Designing a minibinder against NrdR

Our target was the bacterial transcriptional repressor NrdR.

Target sequence: MPKIIKQRNNMREPFNEQKLREGLYRALEKRPVGEEEVEKLIEDIKKDIRATGEREVKSRLIGEVIMKRLRGLDEVAFIRFASVYRRFEDITEFSEEVEKLTKD

Starting binder sequence: SNKNIEAAEKVVEKYKNVKDPELGEAKANLFLNFSEVIEKEPDSPRKIKVLLGLFRFIAKHSPELRAVAEEEIAKLEAAQ

Modelled complex:
Amino acid sequence: MPKIIKQRNNMREPFNEQKLREGLYRALEKRPVGEEEVEKLIEDIKKDIRATGEREVKSRLIGEVIMKRLRGLDEVAFIRFASVYRRFEDITEFSEEVEKLTKD
Amino acid sequence: SNKNIEAAEKVVEKYKNVKDPELGEAKANLFLNFSEVIEKEPDSPRKIKVLLGLFRFIAKHSPELRAVAEEEIAKLEAAQ
């Protein structure tokens, strides 16, 4: 797994699968998504990050990958994740992701 | 630079008619986060109007946040 470049301070840290798992379980609390689905989701996210081919990736990219996968899985969990795990310095970036939710 | 205000206005308008209670509550939490960003913008009538839109949605869709949202609405209405 590539190292993560923190958006705030450009510090490098290793990819933390447990932190990812805990965040996903929190977003999916009481949602009709089983433990096996969550574990598959984690593996798919890891695969997407590795597919970039980069040795280091920005933490913003990881958030975008997670949001993309959650958007296709459970809209409530996607909104919960967005509201808790994204830093909002610029609503414009984020409103575009939220607009994609309401496809109807 | 009022891009944040413009984005928030679009989001408030787009989501004003949510029927799913769980989706409404999730969006209310998101709108609370948006309000924190908007409050950092320079004071203006447009800022007040968009904050009212955000908090009215929160009050309507989040029983947990309703009392706080209504307090903020009252402050904003007094400031108009």

All structures and binding effects here were predicted by computation, and none is an experimental finding.

We began with p.Lys3Glu/p.Lys14Arg/p.Ala26Gly/p.Asn33Gln, in the binder's first two helices. The starting design had no reliable placement on the target, so the old residues had no known partners. In the predictions, this variant behaved as a compromised binder. It found no reliable placement either, leaving no contacts to explain the result, and the starting design remained the current lead.

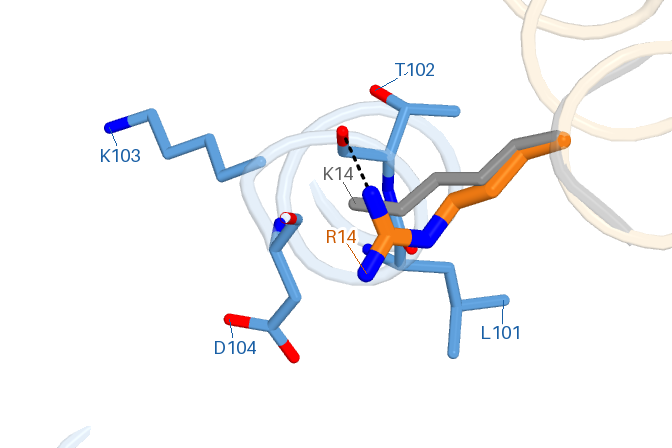
The p.Lys14Arg site near target Leu101, Thr102, Lys103 and Asp104, with the old binder overlaid on the new pose (old side chain gray, new orange, target residues blue). In every panel, a dashed line is a polar contact in that particular model; the discussion ignores those that don't recur across predictions.

Trial 2 was p.Val11Ile, in helix 1, where the valine likewise had no assignable partner. When this mutation was made, predicted binding went up. A credible complex emerged, with Ile11 resting against target Ser95. The extra carbon probably helped the helix settle against the target, and this became the current lead.

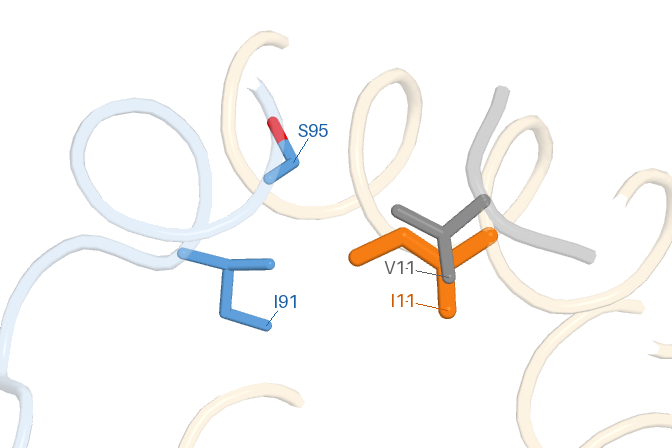
The p.Val11Ile site with target Ile91 and Ser95.

Next came p.Leu30Val, in helix 2. The leucine sat against target Ile79, Ala82, Ser83 and Phe94. The binder with valine was a far weaker predicted hit than the current lead, and its placement became uncertain. Shorter and branched near the backbone, valine probably could not fill this largely hydrophobic patch spanning two target helices.

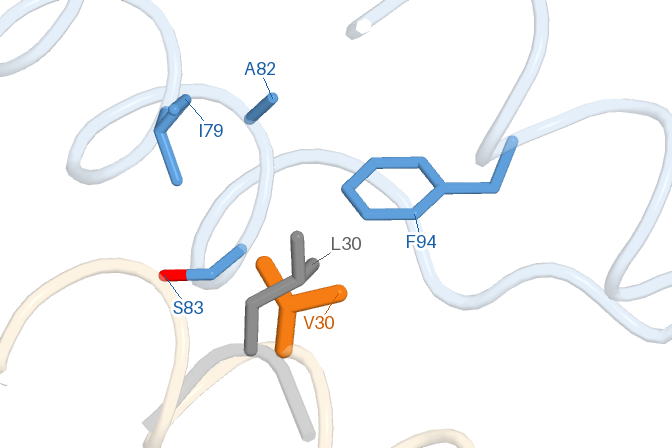
The p.Leu30Val site with target Ile79, Ala82, Ser83 and Phe94.

Trial 4, p.Leu23Ile, changed a helix 2 leucine that lay against target Glu75 and Val76. The variant's computed affinity decreased sharply, and no dependable complex remained. These side chains are isomers, so shape or isoleucine's lower helix preference was the likely cause.

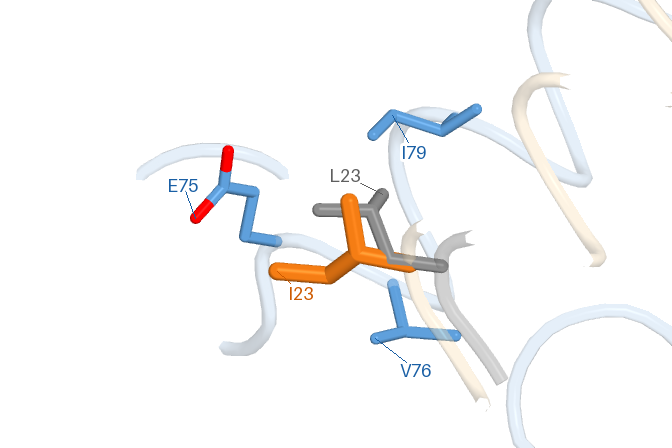
The p.Leu23Ile site with target Glu75, Val76 and Ile79.

Its neighbor changed in p.Glu22Arg. The glutamate formed salt bridges with target Arg31 and Arg80 and touched target Val76. With this mutation, modelled binding suffered badly, and the binder lost its defined position. Placing a positive charge beside target arginines presumably caused repulsion.

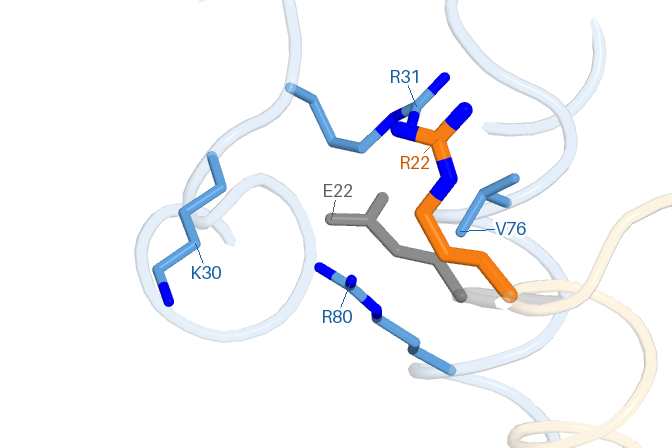
The p.Glu22Arg site with target Lys30, Arg31, Val76 and Arg80.

Trial 6 was p.Lys27Leu, also in helix 2, where the lysine leaned on target Ile79. Were the binder to take on this mutation, the model said, the result would be a large improvement in binding. Leu27 kept the same partner, while binder Tyr15 gained a hydrogen bond to target Glu75. Leucine probably suited the nonpolar Ile79 better than a charged chain did. This became the current lead.

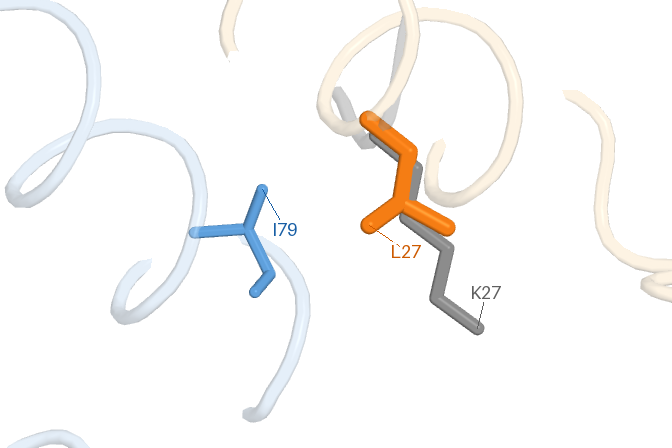
The p.Lys27Leu site with target Ile79.

We then turned to p.Ala79Leu, at a helix 4 alanine with no consistent target contact. The variant behaved as a predicted equivalent of the current lead and was not kept. Leu79 also stayed clear of the target. Elsewhere, binder Glu36 gained a salt bridge to target Arg87, without evident benefit.

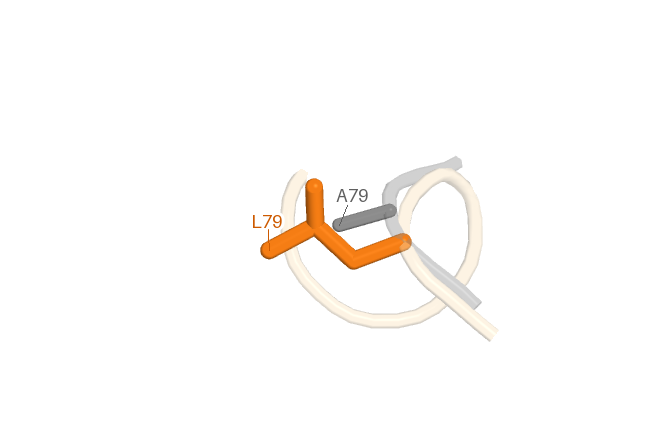
The p.Ala79Leu site, with no target residue close enough to draw.

Trial 8 combined p.Lys3Pro/p.Ala26Ser/p.Asn29Gln/p.Leu30Asn. Lys3, in helix 1, grazed target Thr92. In helix 2, Ala26 met target Ile79, Asn29 brushed target Ser83, and Leu30 filled its hydrophobic patch. With these mutations, predicted binding went down steeply, and no trustworthy complex formed. Polar groups at 26 and 30 may have been costly to bury, though proline could also have disturbed helix 1.

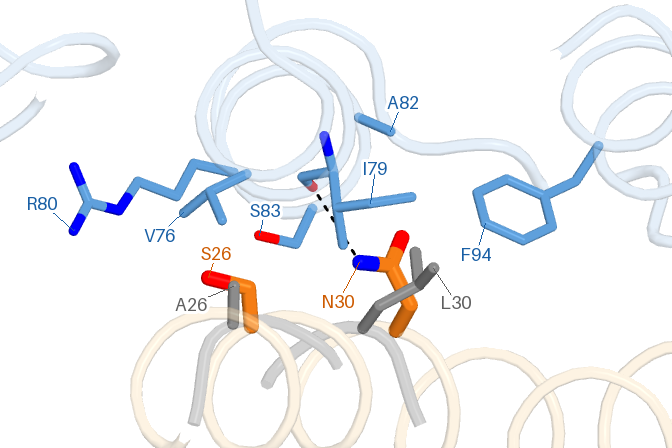
The p.Leu30Asn and p.Ala26Ser sites with target Val76, Ile79, Arg80, Ala82, Ser83 and Phe94.

Next, p.Arg46Glu reversed a charge in helix 3 that had no regular target partner. This binder was a comparable predicted hit, and the current lead stood. Glu46 found no partner either, which probably explained the tolerance, although binder Asn4 gained a hydrogen bond to the backbone of target Glu89.

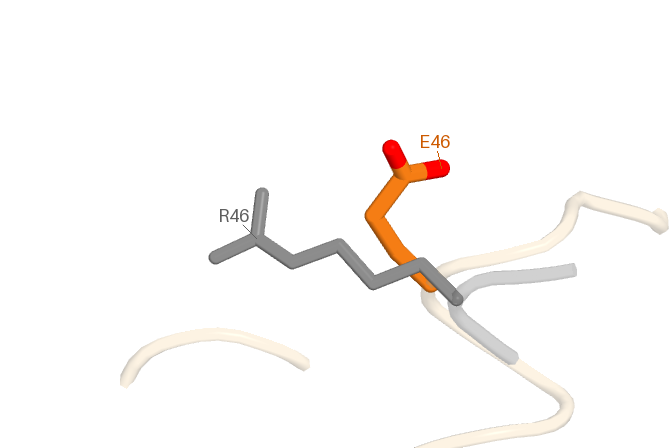
The p.Arg46Glu site, with no target residue within drawing range.

Trial 10, p.Leu52Ile, altered another helix 3 residue lacking lasting target contact. Computed affinity was roughly maintained, and the mutation was not adopted. Ile52 stayed off the interface, suggesting why a swap that was costly at position 23 mattered little here.

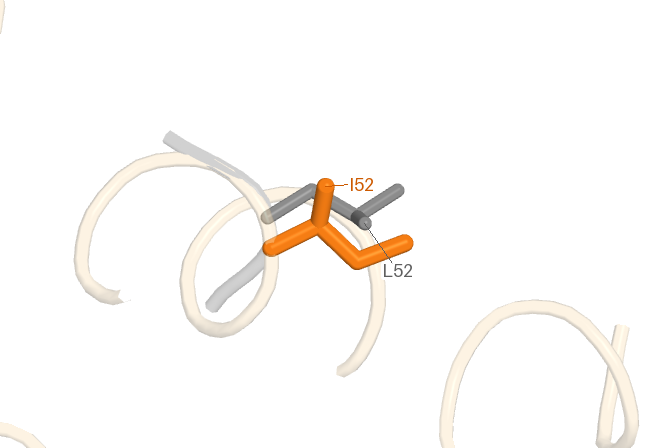
The p.Leu52Ile site, with no nearby target residue to show.

Then came p.Glu22Arg/p.Leu30Ile/p.Asn33Asp/p.Ile38His, all in helix 2. Glu22 held its salt bridges, Leu30 occupied its patch, Asn33 skimmed target Arg87, and Ile38 lay against target Ile91. Here modelled binding suffered severely, and the binder could no longer be placed reliably. Arg22 had been damaging alone and may have sufficed, so the other mutations could not be judged individually.

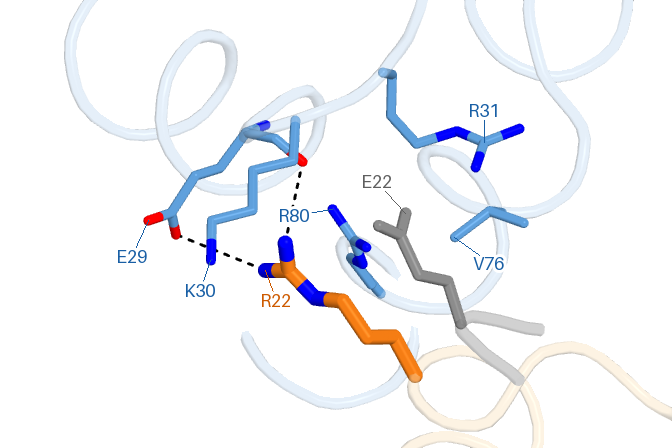
The p.Glu22Arg site with target Glu29, Lys30, Arg31, Val76 and Arg80.

Trial 12 was p.Asn4Thr, in helix 1. The asparagine touched target Ile91 and hydrogen-bonded to its backbone. Were the binder to adopt threonine, the predicted result would be essentially no change in binding. Thr4 kept the packing without the hydrogen bond, which therefore seemed dispensable. The current lead kept Asn4.

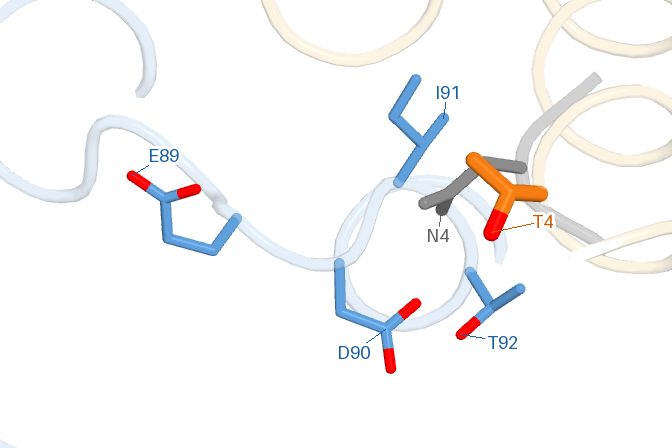
The p.Asn4Thr site with target Glu89, Asp90, Ile91 and Thr92.

Trial 13 combined p.Asn2Asp/p.Ile11Val/p.Leu27Lys/p.Asn33Ala. Asn2, in a loop, had no stable partner, Ile11 met target Phe94 and Ser95, Leu27 met target Ile79, and Asn33 grazed target Arg87. In the model, the variant behaved as a severely compromised binder, without a convincing placement. Undoing both earlier gains was the likeliest cause, although the asparagine mutations may have contributed.

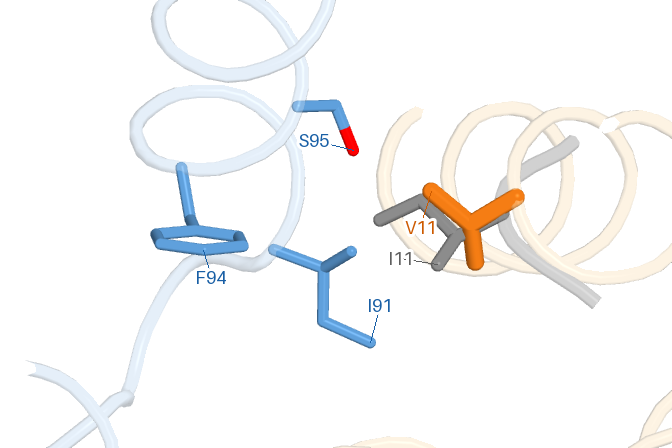
The p.Ile11Val site with target Ile91, Phe94 and Ser95.

Next was p.Lys14Arg/p.Glu22Leu/p.Asn29Lys/p.Phe34Met. Lys14, in helix 1, rested on target Val98. In helix 2, Glu22 paired with target Arg31 and Arg80, Asn29 brushed target Ser83, and Phe34 lay against target Ile91 and Phe94. When these mutations were made, predicted binding went up, giving a new current lead.

Arg14 kept target Val98, reached target Leu101 and formed a salt bridge with target Glu75. Leu22 only skimmed its surroundings, Lys29 still brushed target Ser83, and Met34 retained target Ile91. This trial could not apportion credit, and Arg14 had also appeared in the weaker first variant. The salt bridges at position 22, however, were evidently not essential.

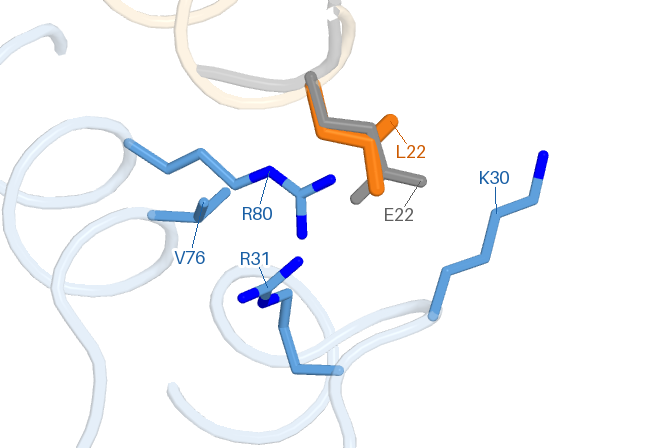
The p.Glu22Leu site with target Lys30, Arg31, Val76 and Arg80.

Trial 15 was p.Tyr15Lys/p.Leu22Arg/p.Leu27Phe/p.Leu30Gly. Tyr15, in helix 1, hydrogen-bonded to target Glu75 and touched target Val98. Leu22 sat loosely by the target arginines, Leu27 met target Ile79, and Leu30 filled its patch. This binder was a far weaker predicted hit than the current lead, with no dependable placement. Repulsion at 22 and a cavity at 30 were plausible causes, though neither was isolated here.

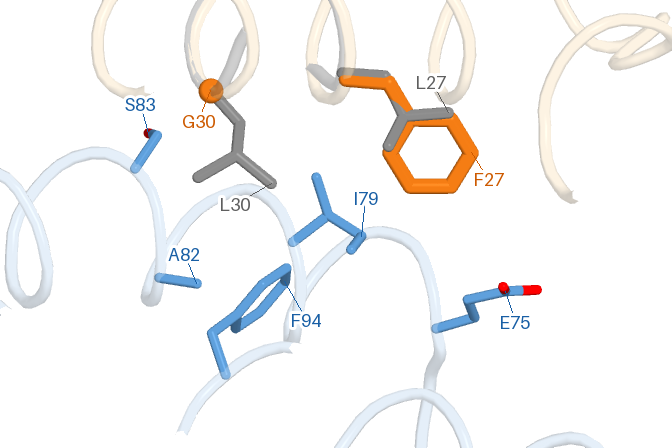
The p.Leu30Gly and p.Leu27Phe sites, overlaid on the earlier design's pose, with target Glu75, Ile79, Ala82, Ser83 and Phe94.

Trial 16, p.Met34Phe, restored the original helix 2 residue where methionine touched target Ile91. The variant's computed affinity decreased. Yet Phe34 reached target Phe88, Ile91 and Phe94, and binder Glu36 and Val37 gained contacts with target Arg87 and Glu89, respectively. Binder Arg14 lost target Leu101, while binder Asn33 moved its hydrogen bond from the backbone of target Ser83 to that of target Phe88. The rigid ring may have shifted the fit, but the contacts did not clearly explain the decline. Met34 stayed.

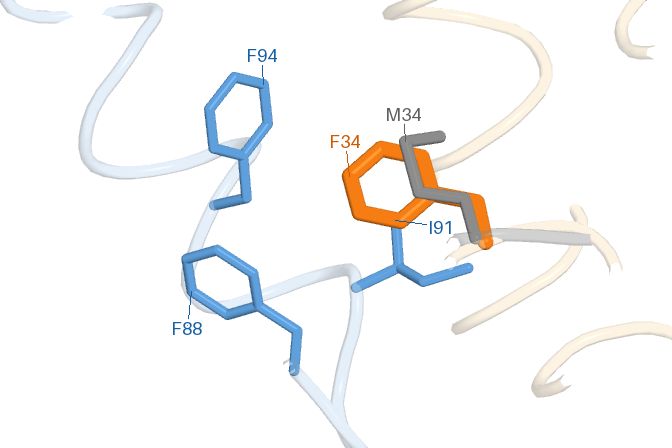
The p.Met34Phe site with target Phe88, Ile91 and Phe94.

The best design was therefore that of trial 14, carrying p.Val11Ile/p.Lys14Arg/p.Glu22Leu/p.Lys27Leu/p.Asn29Lys/p.Phe34Met. It had a confidently modelled interface and was predicted to bind far better than the start.

Final binder sequence: SNKNIEAAEKIVERYKNVKDPLLGEALAKLFLNMSEVIEKEPDSPRKIKVLLGLFRFIAKHSPELRAVAEEEIAKLEAAQ

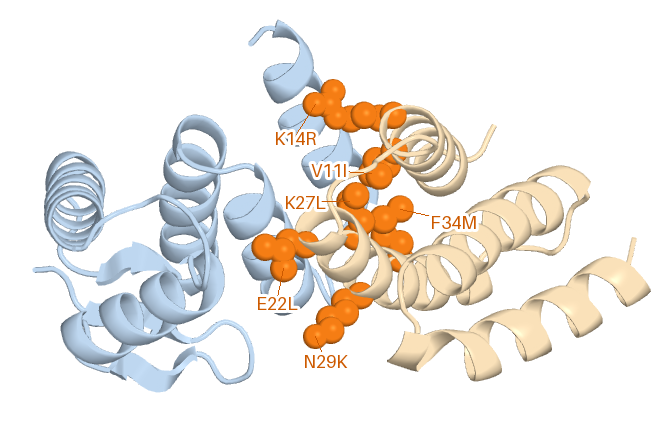
The whole final complex, with the target pale blue, the binder pale orange and side chains differing from the start as orange spheres.

What did this target want? The predictions favored a largely nonpolar face on binder helices 1 and 2. Leucines at 23, 27 and 30, along with Ala26, covered target Ile79 and its surroundings. Ile11 met target Phe94 and Ser95, while Met34, preferred over phenylalanine, joined Ala7, Val37 and Ile38 around target Ile91. Polar support came from binder Arg14 and Tyr15 at target Glu75, binder Lys10 at target Glu99, and binder Asn33 at the target backbone, though none was tested alone.

The predictions argued against isoleucine at 23, lysine at 27, replacing Leu30, and arginine at 22, where glutamate or leucine was accommodated. Mutations tried in helices 3 and 4 made little difference. Above all, the model favored side chains of suitable shape and charge, and extra contacts alone did not guarantee better predicted binding.